User: The target is the ComA-related protein from Oceanicaulis: MNVDQLNARAEGRLAGLVGLEVLEATQTRIRGALVVRPELQAPTGFLHTATIIAMLDTLAGYGAGMNMPDRAIGFTTIEVSSSFFGTAREGRVIGEAVPIHRGSTTQVWSANCWREGDNKEIAVFRCTQMVLYPQRRGDHKED

The starting nanobody, numbered sequentially along its chain, is: QVQLVESGGGLVQPGRSLRLSCAASGYSLELAEMAWYRQAPGKQRELVASINAGGSTNYADSVKGRFTISRDNGKNTVYLQMNSLKPEDTAVYYCNVIWSKYWGQGTQVTVSS

Predicted starting complex, target first:
């Protein structure tokens, strides 16, 4: 799937709601951007941590999807961890996801994001996806 | 073994309709995001429509308002209703489980007067 297809998929979904634009998508790097606006902020004016998670989890998920093992049919995120040590009040925030582990059963992706204007890093992120494989159609009586 | 089988293609006149089916065997589609792609002669394969496990859909601009993707998990089947067909819709149509290497063999749709 290319960048245009990834961006089209976001319409009507969380990634589209937060305004995430994918800029690059390879097997080893997914990069995107969003523009800060009031709806993405906490009442304090800080960029909401949920907005940052929505961006970085989406980029990592696209990374996992581009690295599906043979015979896999999907994946699901089973763990997310993030630390927030900066913010953005305006302008673009750039996020980037890279793989740590691309296994047959699990994948682990690292991501971070920064303010475009001064390149100040504002958060780091890691997640684990479980790889899903076909299940038998339920026409058997034995389990 | 997972298999996807498309059917319902054919030769039709402009303005007519066709309904494509994609039946899966060997696995349940319930958790899958499914897509229809098409490939016209001399062109790269393009995404036409997708439907996620929850039933939410997306469409390429060229087919929006004319094509409808749907799913029936009880029959383990995905459909593409193609209305108001144009000569530009002439292609081989493929069913795919998104993010997977599972593809159907394709069904030919030809729109010609």

Advisor: All structures and binding outcomes here are computational estimates, and none has been measured.

User: The first candidate is p.Ser28Asn in CDR1, where serine only grazes target Gln135 and Arg137. What happens?

Advisor: Predicted affinity is about the same, so the starting design stays. Asparagine finds no stable partner, suggesting that neither polar side chain contributes much.

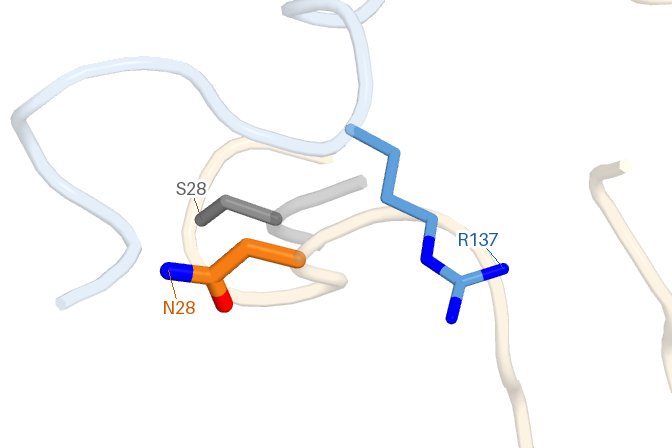
The p.Ser28Asn site with target Arg137, showing the old side chain in gray, the new in orange and target residues in blue. Here and below, any dashes link polar atoms that lie close in one sampled model; the discussion ignores those that don't recur across predictions.

User: What about p.Asn52Ser in CDR2, where asparagine brushes target Arg13?

Advisor: The prediction is level, and the substitution is dropped. Serine has no lasting target contact. Elsewhere, binder Tyr27 trades target Ile73 for Arg136, and binder Ser28 gains a hydrogen bond while Tyr102 loses one, so the shifts may cancel.

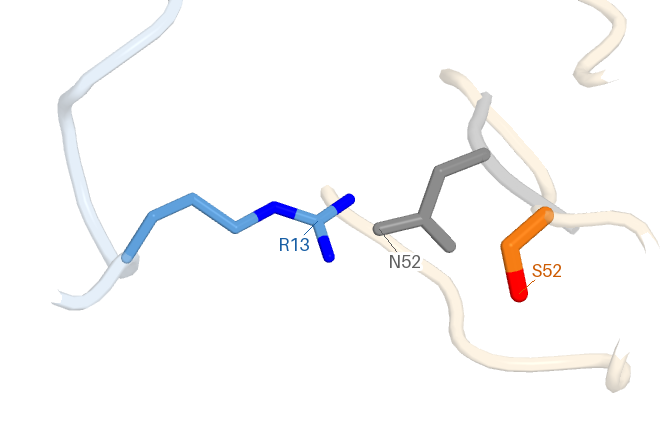
The p.Asn52Ser site with target Arg13.

User: And p.Met34Leu? This CDR1 methionine has no stable contact with the target.

Advisor: Predicted affinity rises, making this the best design so far. Leucine does not engage the target either, but binder Gly26 and Ser28 gain backbone hydrogen bonds to target Arg137 and Gln135, respectively. Binder Tyr27 trades target Ile73 for Arg136, and binder Val2 leaves target Pro134. The branched leucine may reposition CDR1 from within.

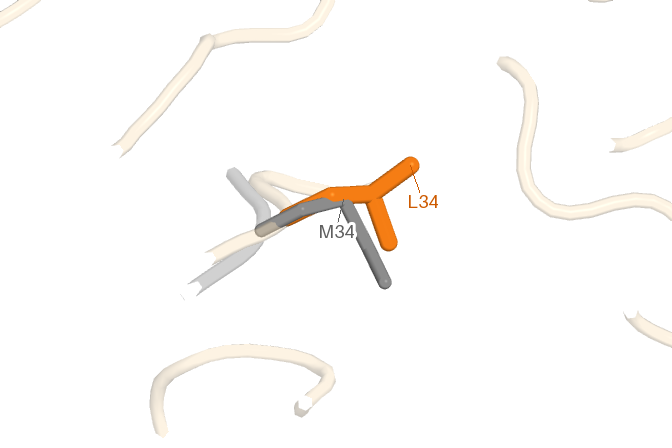
The p.Met34Leu site, with no target residue near enough to draw.

User: In CDR3, Ile98 rests against target Met1. How does p.Ile98Leu fare?

Advisor: It comes out behind in the prediction, so isoleucine stays. No reliable binding pose emerges, leaving the new contacts unknown. Isoleucine's branching near the backbone may help shape the loop.

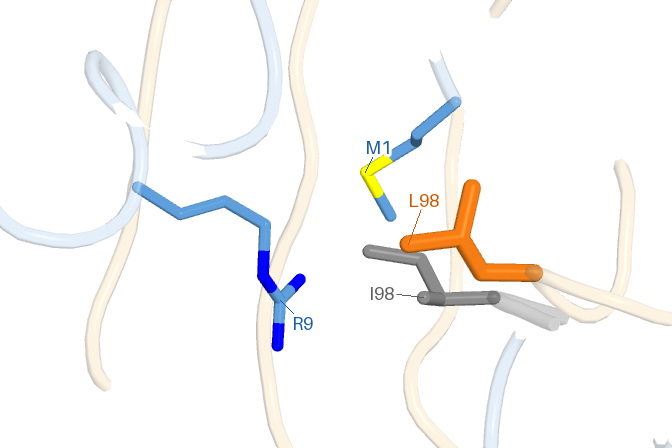
The p.Ile98Leu site with target Met1 and Arg9.

User: Its neighbor Val97 touches target Ile73. What does p.Val97Leu do?

Advisor: It is expected to hurt and is discarded. Leucine still touches target Ile73, but CDR1 loses its backbone bonds to target Gln135 and Arg137. The extra bulk may nudge the binder out of alignment.

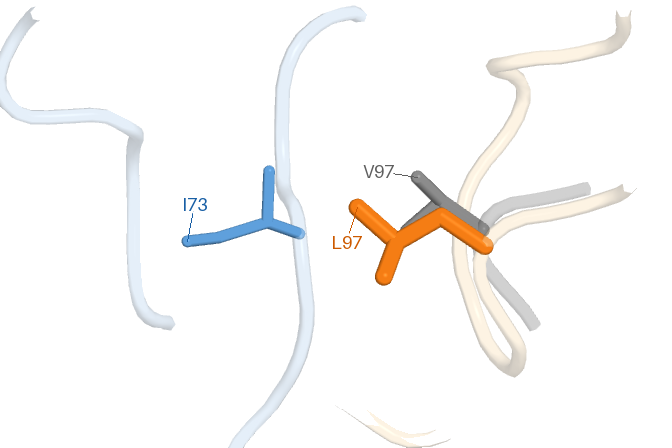
The p.Val97Leu site with target Ile73.

User: Next is p.Gly26Trp/p.Trp99Leu. Gly26 in CDR1 bonds to the backbone of target Arg137, while Trp99 in CDR3 nestles among target Met1, Leu6, Tyr62, Gly65 and Met66.

Advisor: Predicted affinity falls, and neither is kept. Trp26 preserves the backbone bond, but Leu99 reaches only target Met1 and Gly65. Leucine probably underfills this hydrophobic pocket, although the paired substitutions prevent assigning blame.

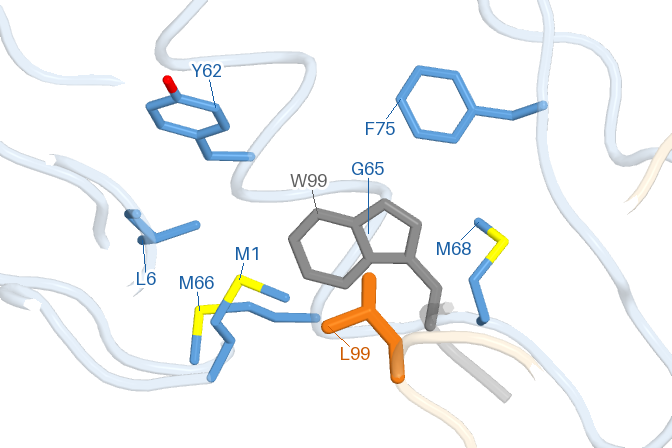
The p.Trp99Leu site with target Met1, Leu6, Tyr62, Gly65, Met66, Met68 and Phe75.

User: What about p.Ser28Gly/p.Ala32Val/p.Ser100Val? In CDR1, Ser28 bonds to target Gln135 and Ala32 touches target Ile73. In CDR3, Ser100 grazes target Ala72.

Advisor: This candidate comes out far behind in the prediction and is dropped. It has no dependable pose, so contacts cannot explain the loss. Glycine might loosen CDR1, or the valines might crowd the interface.

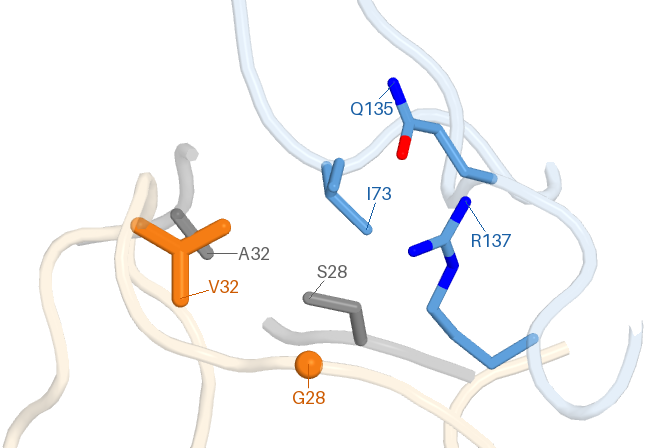
The p.Ser28Gly/p.Ala32Val sites with target Ile73, Gln135 and Arg137.

User: Consider p.Gly26Arg/p.Leu31Pro/p.Ser56Asn. Gly26 bonds to target Arg137, Leu31 in CDR1 brushes target Ile73, and Ser56 in CDR2 hydrogen-bonds to target Arg13.

Advisor: Predicted affinity hardly moves, so none carries forward. Arg26 keeps the backbone bond but brings positive charge near target Arg136, Pro31 remains marginal, and Asn56 loses the hydrogen bond. New packing of binder Val2 against target Pro134 and binder Lys101 against target Asp70 may compensate.

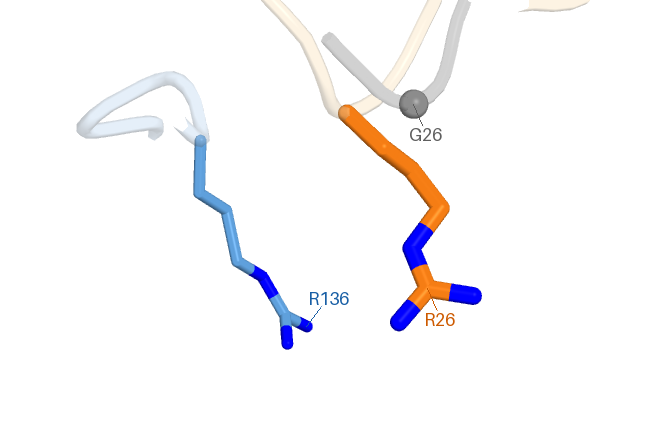
The p.Gly26Arg site with target Arg136.

User: And p.Ser56Ile/p.Tyr102Phe? Ser56 bonds to target Arg13, and Tyr102 in CDR3 lies against target Arg71 and Ile73.

Advisor: The prediction is essentially a tie, leaving the best design so far unchanged. Ile56 only skims target Arg13, while Phe102 keeps tyrosine's packing partners. Neither hydroxyl appears essential.

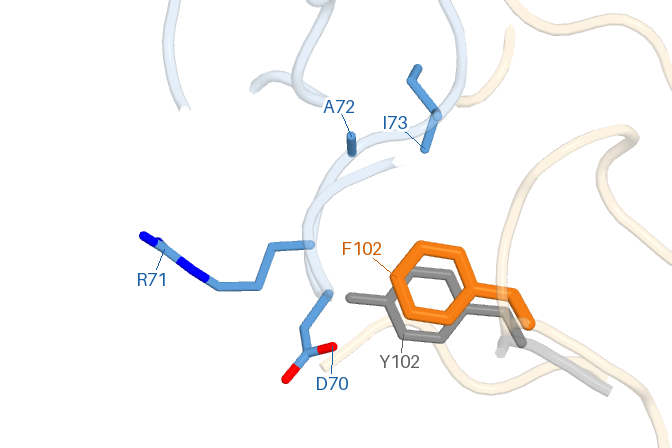
The p.Tyr102Phe site with target Asp70, Arg71, Ala72 and Ile73.

User: What comes of p.Ala32Gly/p.Asn58Phe? Ala32 touches target Ile73, and Asn58 in CDR2 hydrogen-bonds to the backbone of target Arg9.

Advisor: The pair is expected to help and joins p.Met34Leu in the best design so far. Gly32 has little contact with target Ile73, Phe58 lies against target Ala8 and Arg9, and binder Val2 regains target Pro134. An aromatic ring covering alanine and arginine may outweigh the lost hydrogen bond, though neither substitution is tested alone.

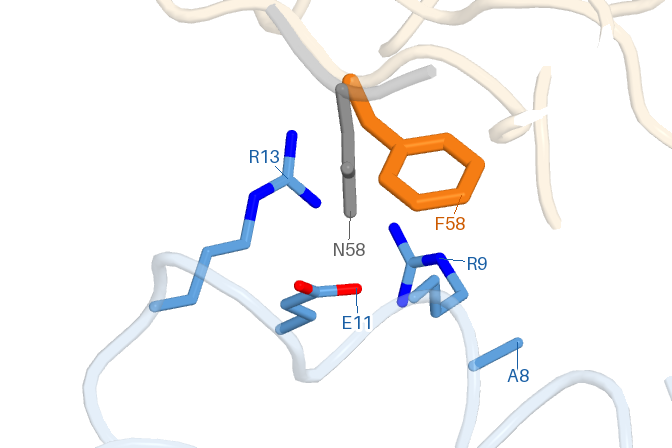
The p.Asn58Phe site with target Ala8, Arg9, Glu11 and Arg13.

User: Next comes p.Gly26Ser/p.Ser28Asn/p.Phe58Ser. Gly26 and Ser28 pair with the target backbone at Arg137 and Gln135, and Phe58 covers target Ala8 and Arg9.

Advisor: Predicted affinity falls sharply, and the candidate is discarded. Both backbone bonds vanish, Ser58 holds no stable contact, and binder Tyr27 leaves target Pro134 and Arg136. Weakening two separate patches at once probably explains the size of the drop.

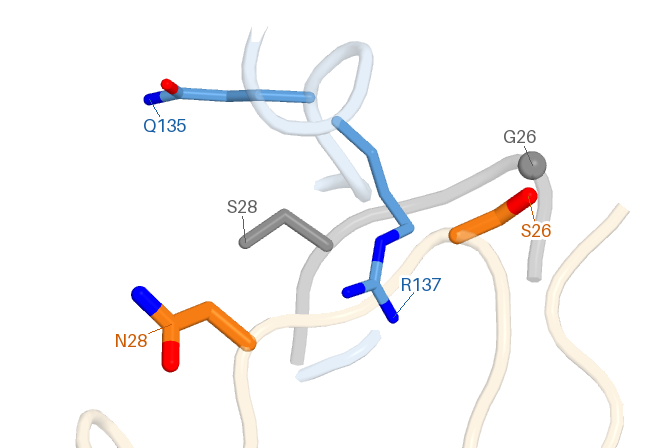
The p.Gly26Ser/p.Ser28Asn sites with target Gln135 and Arg137.

User: How about p.Ser28Asp/p.Trp99Leu? Ser28 bonds to target Gln135, and Trp99 fills its pocket, which here also includes target Met68 and Phe75.

Advisor: It is expected to hurt badly and is not kept. There is no trustworthy pose to inspect. Both candidates carrying Leu99 lose ground, consistent with a need for tryptophan's broad ring, but Asp28 may contribute.

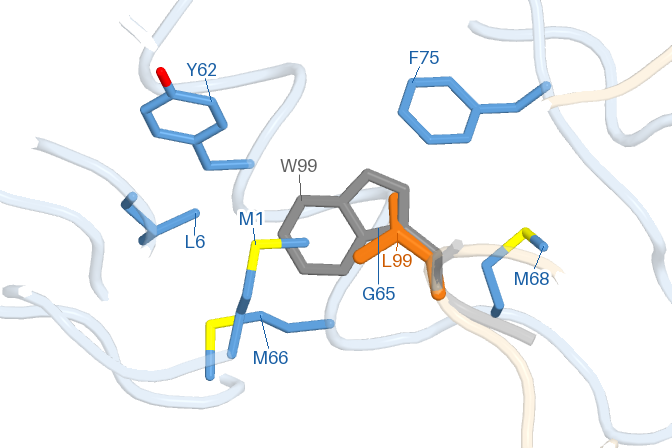
The p.Trp99Leu variant laid onto the earlier design's pose, with target Met1, Leu6, Tyr62, Gly65, Met66, Met68 and Phe75.

User: Lys101 in CDR3 packs against target Asp70 and forms a salt bridge with it. What does p.Lys101Ser do?

Advisor: Predicted affinity holds steady, so this candidate is not adopted. Serine scarcely reaches target Asp70. The bridge may be worth little, as is common when water competes for the charges.

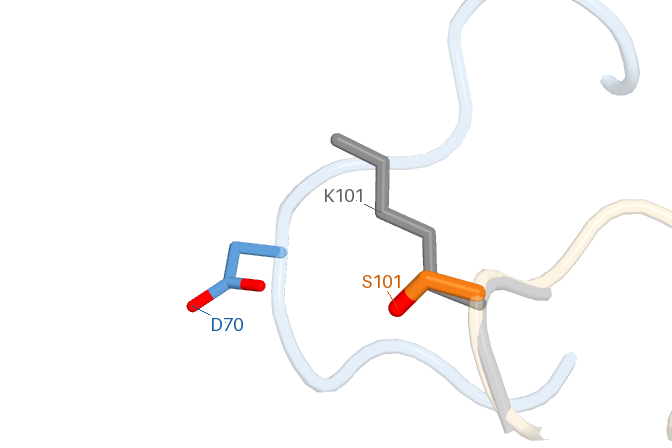
The p.Lys101Ser site with target Asp70.

User: And p.Gly26Arg/p.Ser56Gly/p.Lys101Ser? Gly26 bonds to target Arg137, Ser56 now just brushes target Arg13, and Lys101 bridges to target Asp70.

Advisor: It comes out ahead in the prediction, and all three enter the best design so far. Arg26 keeps the backbone bond despite nearby target Arg136, Gly56 and Ser101 make only faint contact, and binder Gln1 gains packing against target Arg71. These contacts do not clearly explain the gain. Ser101 alone and Arg26 in another combination make no difference, so no single substitution earns the credit.

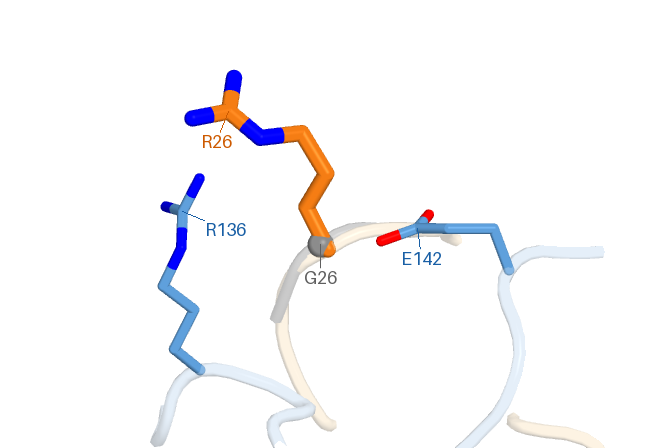
The p.Gly26Arg site with target Arg136 and Glu142.

User: What about p.Arg26Gln/p.Tyr27His/p.Gly32Phe, all in CDR1? Arg26 bonds to target Arg137, Tyr27 rests on target Pro134 and Arg136, and Gly32 grazes target Ile73.

Advisor: Predicted affinity falls, so none is retained. His27 touches target Pro134 and hydrogen-bonds to the backbone of target Gln135, while Phe32 packs against target Ile73. However, binder positions 26 and 28 lose their backbone bonds, which the added packing apparently cannot replace.

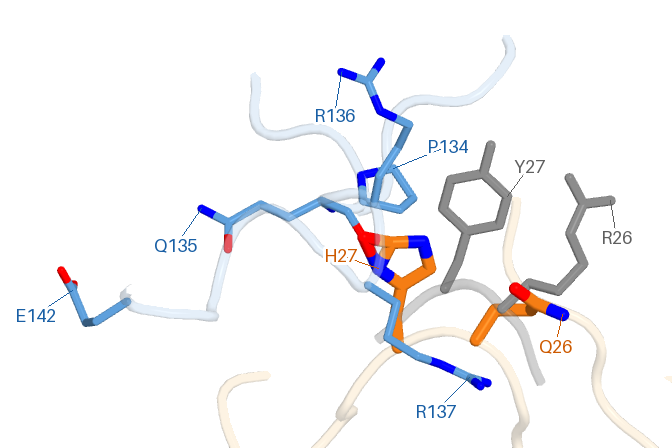
The p.Arg26Gln/p.Tyr27His sites with target Pro134, Gln135, Arg136, Arg137 and Glu142.

User: How does p.Tyr27Phe/p.Leu31Tyr/p.Ser100Lys fare? Tyr27 rests on target Pro134 and Arg136, Leu31 skims target Ile73, Leu132 and Tyr133, and Ser100 brushes target Met68 and Ala72.

Advisor: It lands far behind in the prediction and is dropped. Phe27 keeps the same partners, Tyr31 has no stable contact, and Lys100 hydrogen-bonds to the target backbone at Pro69 and Ala72. Binder Gln1 and Val2 lose their packing, and binder Tyr102 loses its bond to target Arg71. The larger residues at 31 and 100 may displace that edge of the binder, but their effects are not isolated.

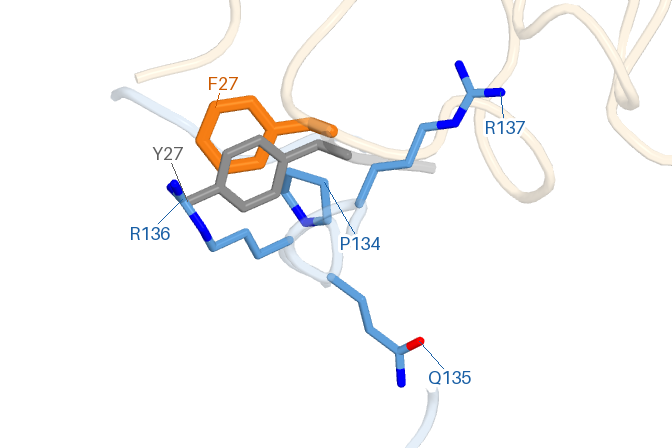
The p.Tyr27Phe site with target Pro134, Gln135, Arg136 and Arg137.

User: Which design is best overall?

Advisor: The one carrying p.Gly26Arg/p.Ala32Gly/p.Met34Leu/p.Ser56Gly/p.Asn58Phe/p.Lys101Ser comes out far ahead of the start in the prediction, with a confidently modelled interface. Its sequence is: QVQLVESGGGLVQPGRSLRLSCAASRYSLELGELAWYRQAPGKQRELVASINAGGGTFYADSVKGRFTISRDNGKNTVYLQMNSLKPEDTAVYYCNVIWSSYWGQGTQVTVSS

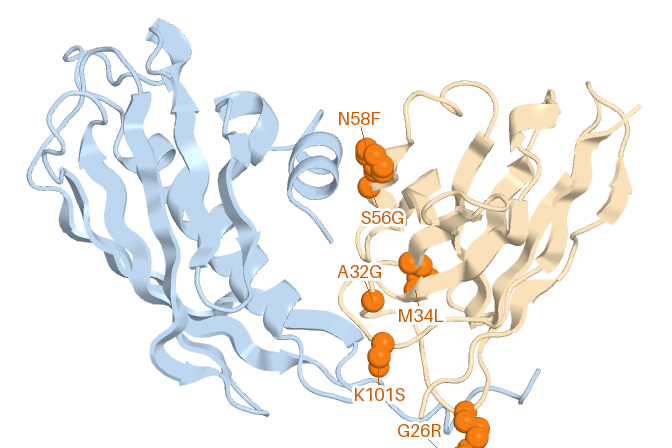
The whole final complex, with the target pale blue, the binder pale orange and side chains that differ from the start as orange spheres.

User: What does this target want from a binder?

Advisor: In CDR3, the predictions favor a large aromatic, Trp99, in the hydrophobic pocket around target Leu6, Tyr62 and Met66. Beside it they favor beta-branched Val97 and Ile98, against target Ile73 and Met1. Either tyrosine or phenylalanine appears acceptable at binder position 102.

In CDR1, they favor backbone pairing from positions 26 and 28 to target Arg137 and Gln135, with binder Tyr27 over target Pro134 and Arg136 and binder Leu34 apparently supporting the loop. Around target Arg9, the favored design supplies an acidic Glu33 for a salt bridge and an aromatic Phe58 for packing. Small residues suffice at binder positions 32, 56 and 101.

The predictions argue against leucine at binder positions 97 and 98, and probably 99. Larger residues at 32 and 100 are also suspect, although they appear only in combinations. Extra contact with target Ile73 is not expected to help when it costs CDR1 its backbone pairing.